# A minibinder against a cytosolic protein from Bacillales

The surface that the binder covered on its target, a cytosolic protein from Bacillales, was largely helical. Aromatic and aliphatic side chains formed a nonpolar patch, bordered by acidic residues, several lysines and neighbouring loops.

Target sequence, possibly one domain of the protein: MQQALINFYYQFHTKQHYFLCHDILEDAWKAENNYSKQDAVVSLILFATACYHYRRNNLKGAYKSFNKSKEIIQNAKDRDALYLNLNDYQLLIEQQIAKLNAAKPFSSVILPITPVFERIIKANYPDYDYNQETATDPFIVDHHMRRDRSEVIAAKEEAIQLRKHRRN

Starting minibinder, 78 residues: MARKRYADMTPEEQRRVDARRVVKFMIFYIEIIMDGRLDGLSFREQLRITAEFMGEDPEAFFAEYEPLVEEEARRRAQ

Modelled complex:
Amino acid sequence: MQQALINFYYQFHTKQHYFLCHDILEDAWKAENNYSKQDAVVSLILFATACYHYRRNNLKGAYKSFNKSKEIIQNAKDRDALYLNLNDYQLLIEQQIAKLNAAKPFSSVILPITPVFERIIKANYPDYDYNQETATDPFIVDHHMRRDRSEVIAAKEEAIQLRKHRRN
Amino acid sequence: MARKRYADMTPEEQRRVDARRVVKFMIFYIEIIMDGRLDGLSFREQLRITAEFMGEDPEAFFAEYEPLVEEEARRRAQ
């Protein structure tokens, strides 16, 4: 489980490969002899699942996944098994649900890993960085293409506002 | 034989791994999020509903992943 969490956090923060994040932890979870749907790790699997849906603009899938993630972590007995600040993690889930309810677009998410465990991750992956704005980030690549379209969208919005101003 | 890392796989090998992950992802949704609500339905019907919910075309999904869906269906029958 610990090695799977190291791999998960690397993929989640550095690569933003949320689909792979789900696969990594699901395999580790089901490898446990007494795995349960109520295990804290299921909350984290669902968090990555929600991010996958949110980035793909599947808001219903994201909403259901975040709500189930919240329910599981609130009731889990093994909460400290994730190496997270649990109050910050639960607040982060609530913030994502609020973003969905406000119809805000997806943006990259930082999980509140404990400082001790973050050092362990960095030792395993020297290129680990949870503060990613790099060109390897798929969101940055899509944002570059969207930035070009954003200039066009901004010009279109400006033209729309000019038309509205002329409309008496 | 040692297993290849994903990064060392050919594109075809990576595509097969990715396809298995998609099927597992859908099964996880059925088991955890639906949590028994679909139990009266066949596995294939459960996948169709889940694909629609996730914004995927069920016919395109089955056309792409049919061998993996059949493999999983056989495993569940055991």
């Amino acid at each position: 489980m610990q090695q799977a969490l190291i791999n998960f956090y690397y993929q989640f923060h550095t690569k933003q490969h949320y689909f792979l994040c789900h696969d990594i932890l699901e395999d580790a979870w089901k490898a446990e002899n007494n795995y349960s749907k109520q295990d804290a790790v299921v909350s984290l699997i669902l968090f990555a699942t929600a991010c996958y849906h949110y980035r793909r603009n599947n808001l219903k899938g994201a909403y259901k996944s975040f709500n189930k993630s919240k329910e599981i972590i609130q009731n889990a007995k093994d909460r400290d098994a994730l190496y997270l600040n649990l109050n910050d993690y639960q607040l982060l889930i609530e913030q994502q649900i609020a973003k969905l309810n406000a119809a805000k677009p997806f943006s990259s998410v930082i999980l509140p890993i404990t400082p001790v465990f973050e050092r362990i991750i960095k030792a395993n992956y020297p290129d680990y960085d949870y503060n990613q704005e790099t060109a390897t980030d798929p969101f940055i690549v899509d944002h570059h293409m969207r930035r070009d379209r954003s200039e066009v969208i901004a010009a279109k919005e400006e033209a729309i506002q000019l038309r509205k101003h002329r409309r008496n | 034989m040692a297993r290849k890392r994903y990064a060392d796989m050919t594109p075809e090998e990576q595509r097969r791994v990715d396809a298995r992950r998609v099927v597992k992802f859908m099964i996880f949704y059925i088991e955890i999020i639906m949590d028994g609500r679909l139990d009266g339905l066949s596995f294939r019907e459960q996948l169709r509903i889940t694909a629609e919910f996730m914004g995927e075309d069920p016919e395109a999904f089955f056309a792409e992943y049919e061998p993996l869906v059949e493999e999983e269906a056989r495993r569940r029958a055991q």

The binder's first helix laid F25, F28, I32 and I33 against the patch, which included target F19, W29, I45 and L46. Its second helix lay beside target K60, G61 and K64.

All structures and outcomes here reflect a prediction model's view of the interface, not laboratory measurement. Each variant was compared with the baseline, the best design up to that point.

## 1. F28L

F28L, in the first helix, left computed binding about the same and was not kept. The phenylalanine had touched target H22, E26, W29, I45 and L46, whereas the smaller leucine reached only I45 and L46. That aliphatic packing may have sufficed. Changes elsewhere may also have compensated, including a new hydrogen bond from binder Y29 to target K64.

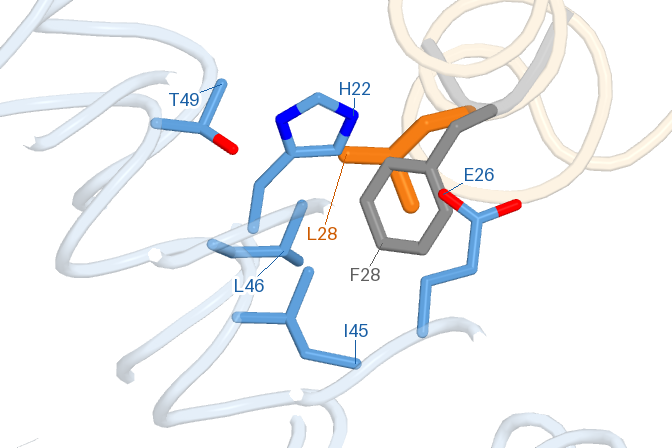
F28L with the old binder laid onto the new pose, showing the old side chain in gray, the new in orange, and target H22, E26, I45, L46 and T49 in blue. These views use one predicted model apiece and draw its polar contacts as dashes; some don't hold up in repeat predictions, and the text doesn't count them.

## 2. I32E

The I32E variant was a poorer predicted binder. Near the end of the first helix, isoleucine had rested against target W29, K37 and L46. Glutamate formed a salt bridge with K37 but lost W29 and L46, suggesting that an ion pair could not replace the nonpolar packing.

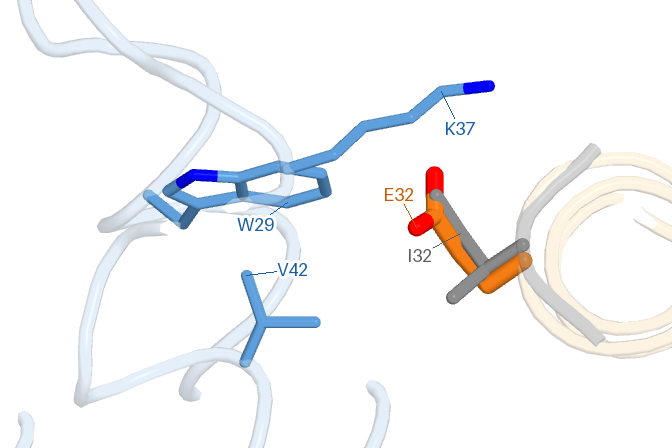
I32E beside target W29, K37 and V42, with the old binder laid onto the new pose.

## 3. F25L

With F25L, predicted affinity was essentially unchanged, and the baseline stood. Leucine at this first-helix position preserved contact with target F19 and H22 but fell short of T49, Y52 and H53. New interactions elsewhere, including a salt bridge from binder R76 to target E26, may have offset the loss.

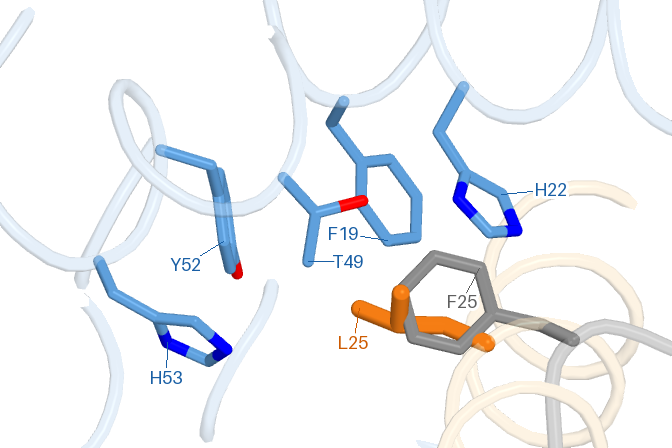
F25L among target F19, H22, T49, Y52 and H53.

## 4. I32D

I32D was predicted to weaken binding greatly. The model could not place this variant with confidence, so its contacts were unknown. Aspartate, short and charged, probably made a poor substitute for isoleucine against the nonpolar side chains of target W29 and L46.

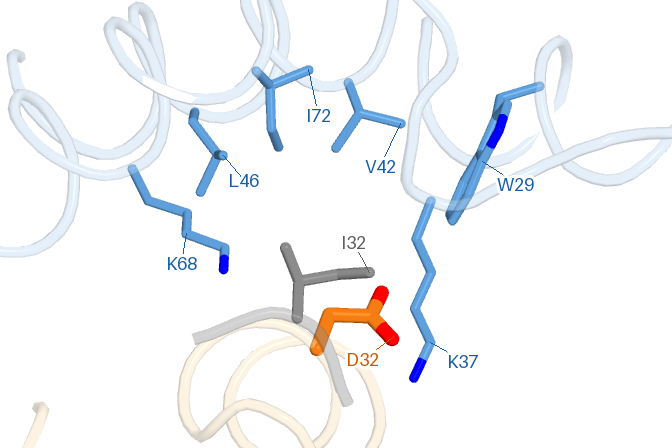
I32D laid onto the earlier design's pose, near target W29, K37, V42 and L46.

## 5. I32Y

Computed binding went down with I32Y, and no reliable arrangement of the complex emerged. Tyrosine offers ample nonpolar surface, but its long ring and hydroxyl may have fitted badly between target W29 and L46. Together with the acidic replacements, it suggested a preference for a compact aliphatic residue. I32 stayed.

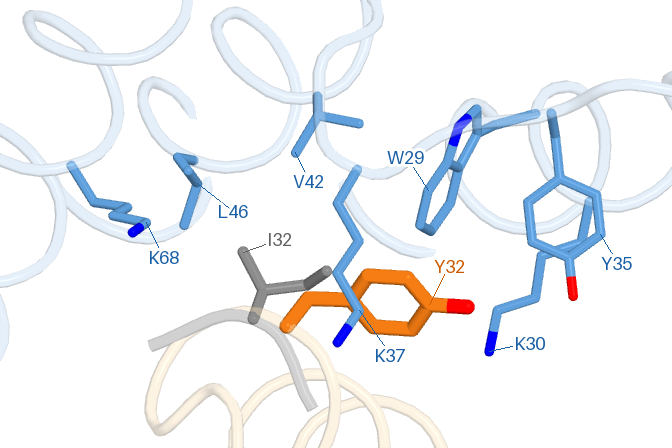
I32Y laid onto the earlier design's pose, near target W29, Y35, K37 and L46.

## 6. Y29E

Y29E, in the first helix, was expected to enhance affinity and entered the baseline. Tyrosine had only grazed target K64, while glutamate made a hydrogen bond to target H53. Binder F53 also gained a backbone hydrogen bond with target N58. A carboxylate can accept a hydrogen bond from histidine, so the benefit plausibly came from exchanging a little-used ring for a specific polar contact.

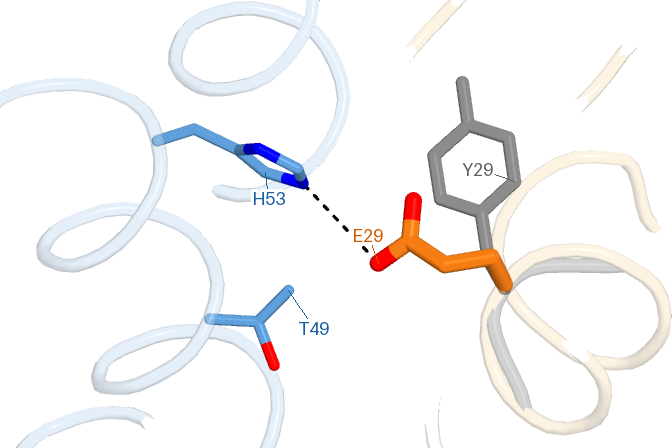
Y29E beside target T49 and H53, with the old binder laid onto the new pose.

## 7. E64F

The third-helix mutation E64F made the design less likely to bind, by the model, and was dropped. Glutamate had formed a salt bridge with target R147, but phenylalanine merely brushed target V152. The ring apparently found too little packing to repay the lost charge pairing.

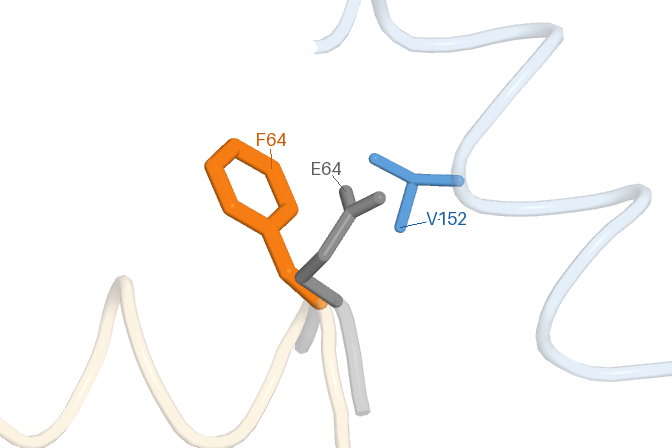
E64F near target V152, with the old binder laid onto the new pose.

## 8. D35V

D35V reduced the expected affinity and was set aside. From the loop after the first helix, aspartate had paired with target K68 in this baseline. Valine made no lasting contact with the target, so the missing salt bridge was the likely cost.

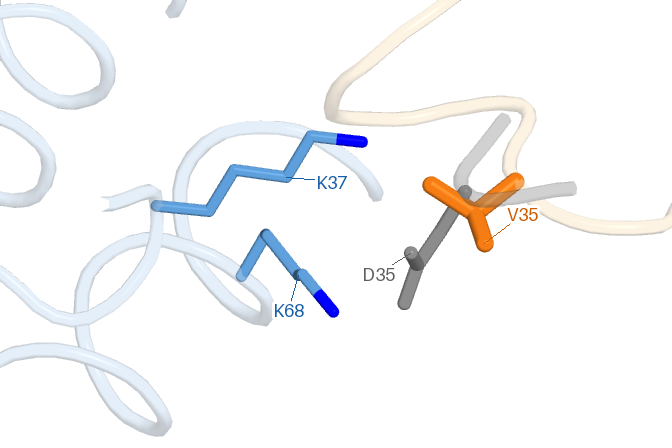
D35V with target K37 and K68.

## 9. E31G

With E31G, computed binding fell sharply. The first-helix glutamate had made a salt bridge to target K30 and a backbone hydrogen bond with target K37. The variant could not be positioned reliably. Glycine both removes the charge and tends to destabilize helices, and either effect could have contributed. E31 was retained.

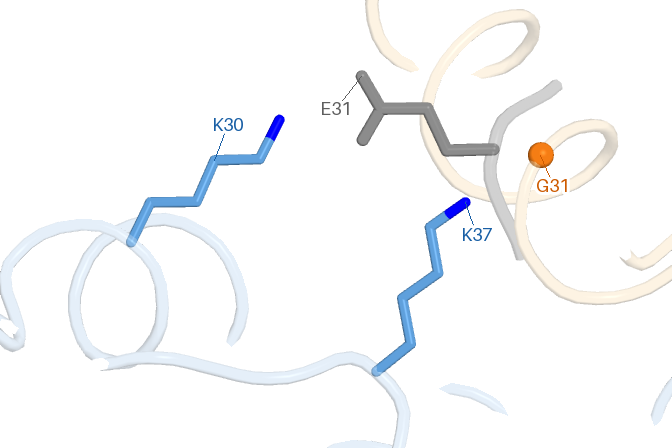
E31G with target K30 and K37.

## 10. F53E

F53E, in the second helix, gave a far better predicted binder and joined Y29E in the baseline. Phenylalanine had lain against target K60, G61 and K64, with a backbone hydrogen bond to N58. Glutamate still packed against K64 and also formed a salt bridge with it, probably suiting this basic stretch better.

The binder shifted as well. Its I32 reached target V42, and its E52 and M54 gained backbone hydrogen bonds with target K60 and N58, respectively. Binder I33 left target K64, and M54 left target H53 and H144. The gain may therefore have reflected the whole rearrangement.

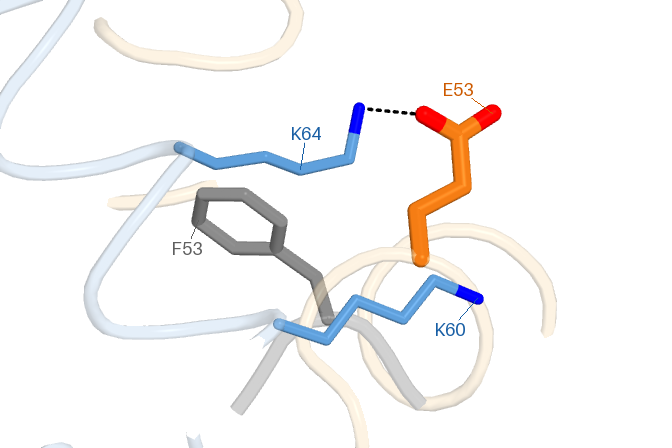
F53E beside target K60 and K64, with the old binder laid onto the new pose.

## 11. R37K

The loop mutation R37K made no appreciable difference to predicted binding and was not adopted. Arginine had sat close to the like charge of target K64, and the new lysine had no consistent target partner. The exchange preserved the positive charge, which may explain the indifference.

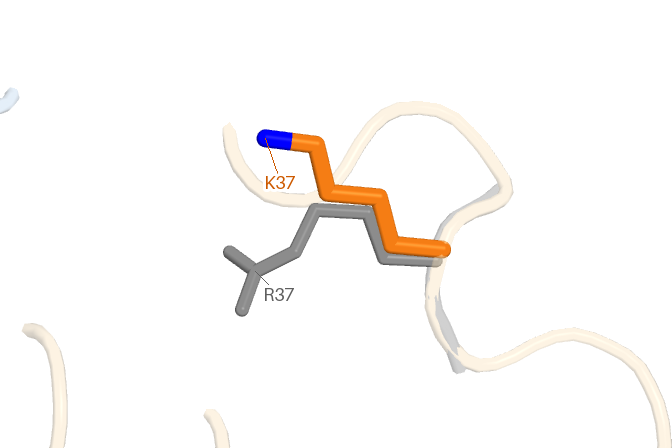
R37K on the binder, with no target residue close enough to be drawn.

## 12. E64R

By the model, the E64R variant was about as likely to bind as the baseline, which was kept. In this baseline, unlike the one used for E64F, the glutamate had no stable target contact, so there may have been little to lose. Arginine lay against target M145 and donated a hydrogen bond to the backbone of R146, without evident benefit.

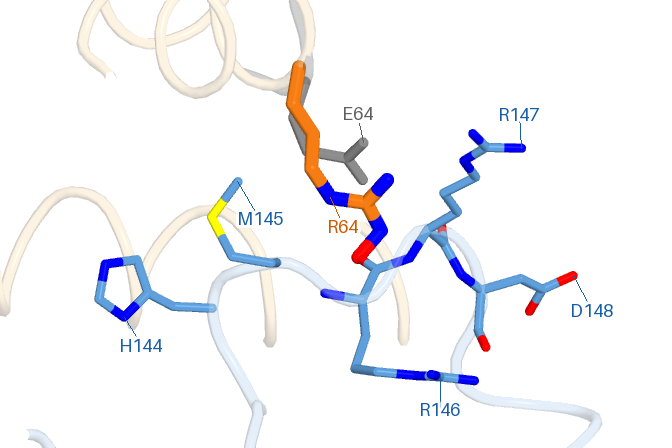
E64R alongside target H144, M145, R146, R147 and D148.

## 13. I33S

I33S was predicted to weaken binding and was discarded. At the end of the first helix, isoleucine had packed against target L46 and S65. Serine scarcely reached L46. Being small and polar, it probably left this part of the nonpolar patch poorly covered.

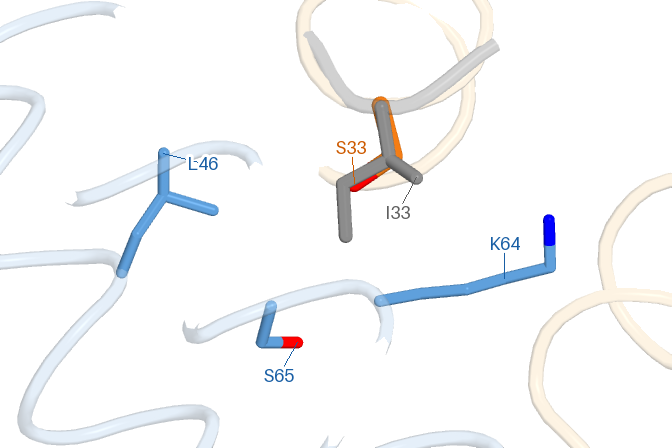
I33S near target L46, K64 and S65.

## 14. F28I

F28I produced a poorer predicted binder, so F28 remained. Isoleucine held on to target H22 and E26 but lost W29, I45 and L46, and binder E53 no longer packed against target K64. Its tolerated isomer, leucine, had kept I45 and L46. Reaching those residues may thus have mattered more than side-chain volume, although the two mutations were made on different baselines.

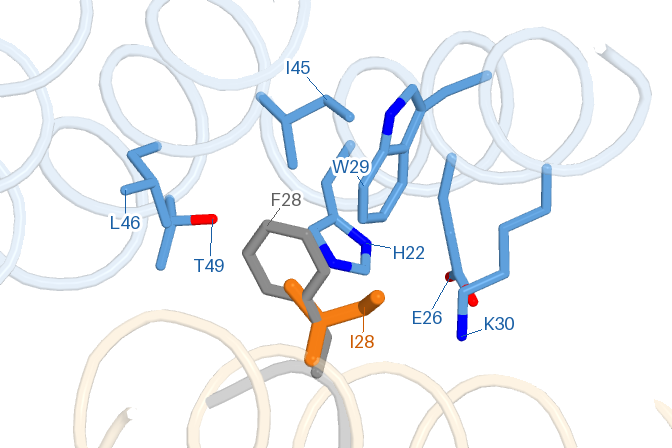
F28I among target H22, E26, W29, I45 and L46.

## 15. L68A

Computed binding went up with L68A, which was carried forward. Neither leucine nor alanine at this third-helix position made steady contact with the target, and binder R21 and K24 lost their salt bridges to target D23. The contacts did not explain the improvement.

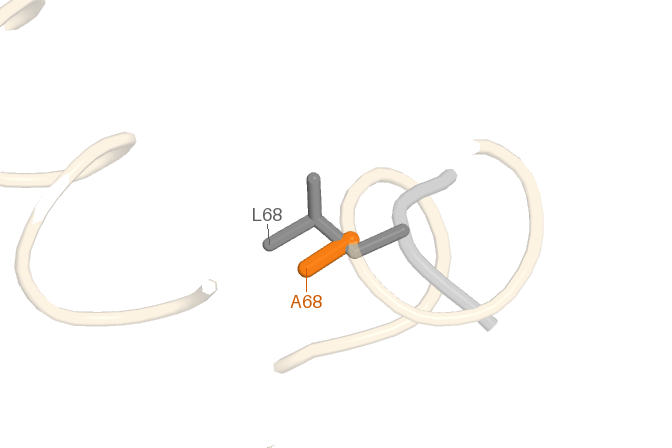
L68A with the old binder laid onto the new pose and no target residue close enough to be drawn.

## The final design and the target's preferences

The best design overall was Y29E/F53E/L68A, a far better predicted binder than the start, with a confidently modelled interface.

Final sequence: MARKRYADMTPEEQRRVDARRVVKFMIFEIEIIMDGRLDGLSFREQLRITAEEMGEDPEAFFAEYEPAVEEEARRRAQ

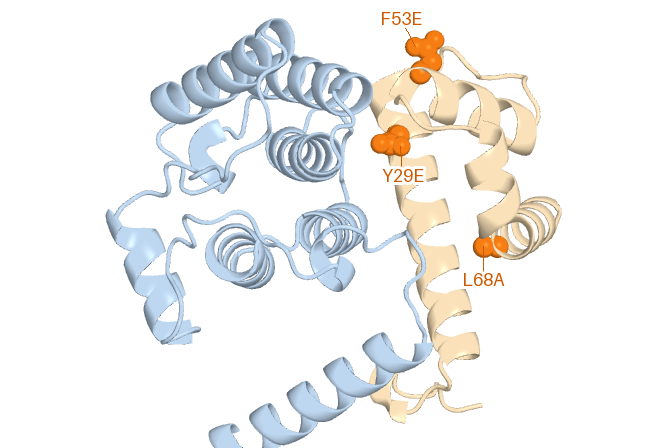
The whole final complex, with the target in pale blue, the binder in pale orange and the side chains of Y29E/F53E/L68A as orange spheres.

The predictions favored a nonpolar face on the binder's first helix, with F25 against target F19 and H22, F28 reaching I45 and L46, and I32 and I33 also covering L46. Leucine was tolerated at binder position 25 or 28.

Around that face, they favored acidic binder residues: E29 at target H53, E31 at K30, D35 at K37 and K68, and E53 at K64. Binder E64 ended up paired with target R146, though arginine had been tolerated in its place. Alanine was preferred to leucine at position 68, for unclear reasons.

By the model, the choices to avoid in the binder were acids or tyrosine at 32, serine at 33, isoleucine at 28, glycine at 31, and nonpolar side chains at 35, 53 or 64 where an acid could pair with a basic target residue.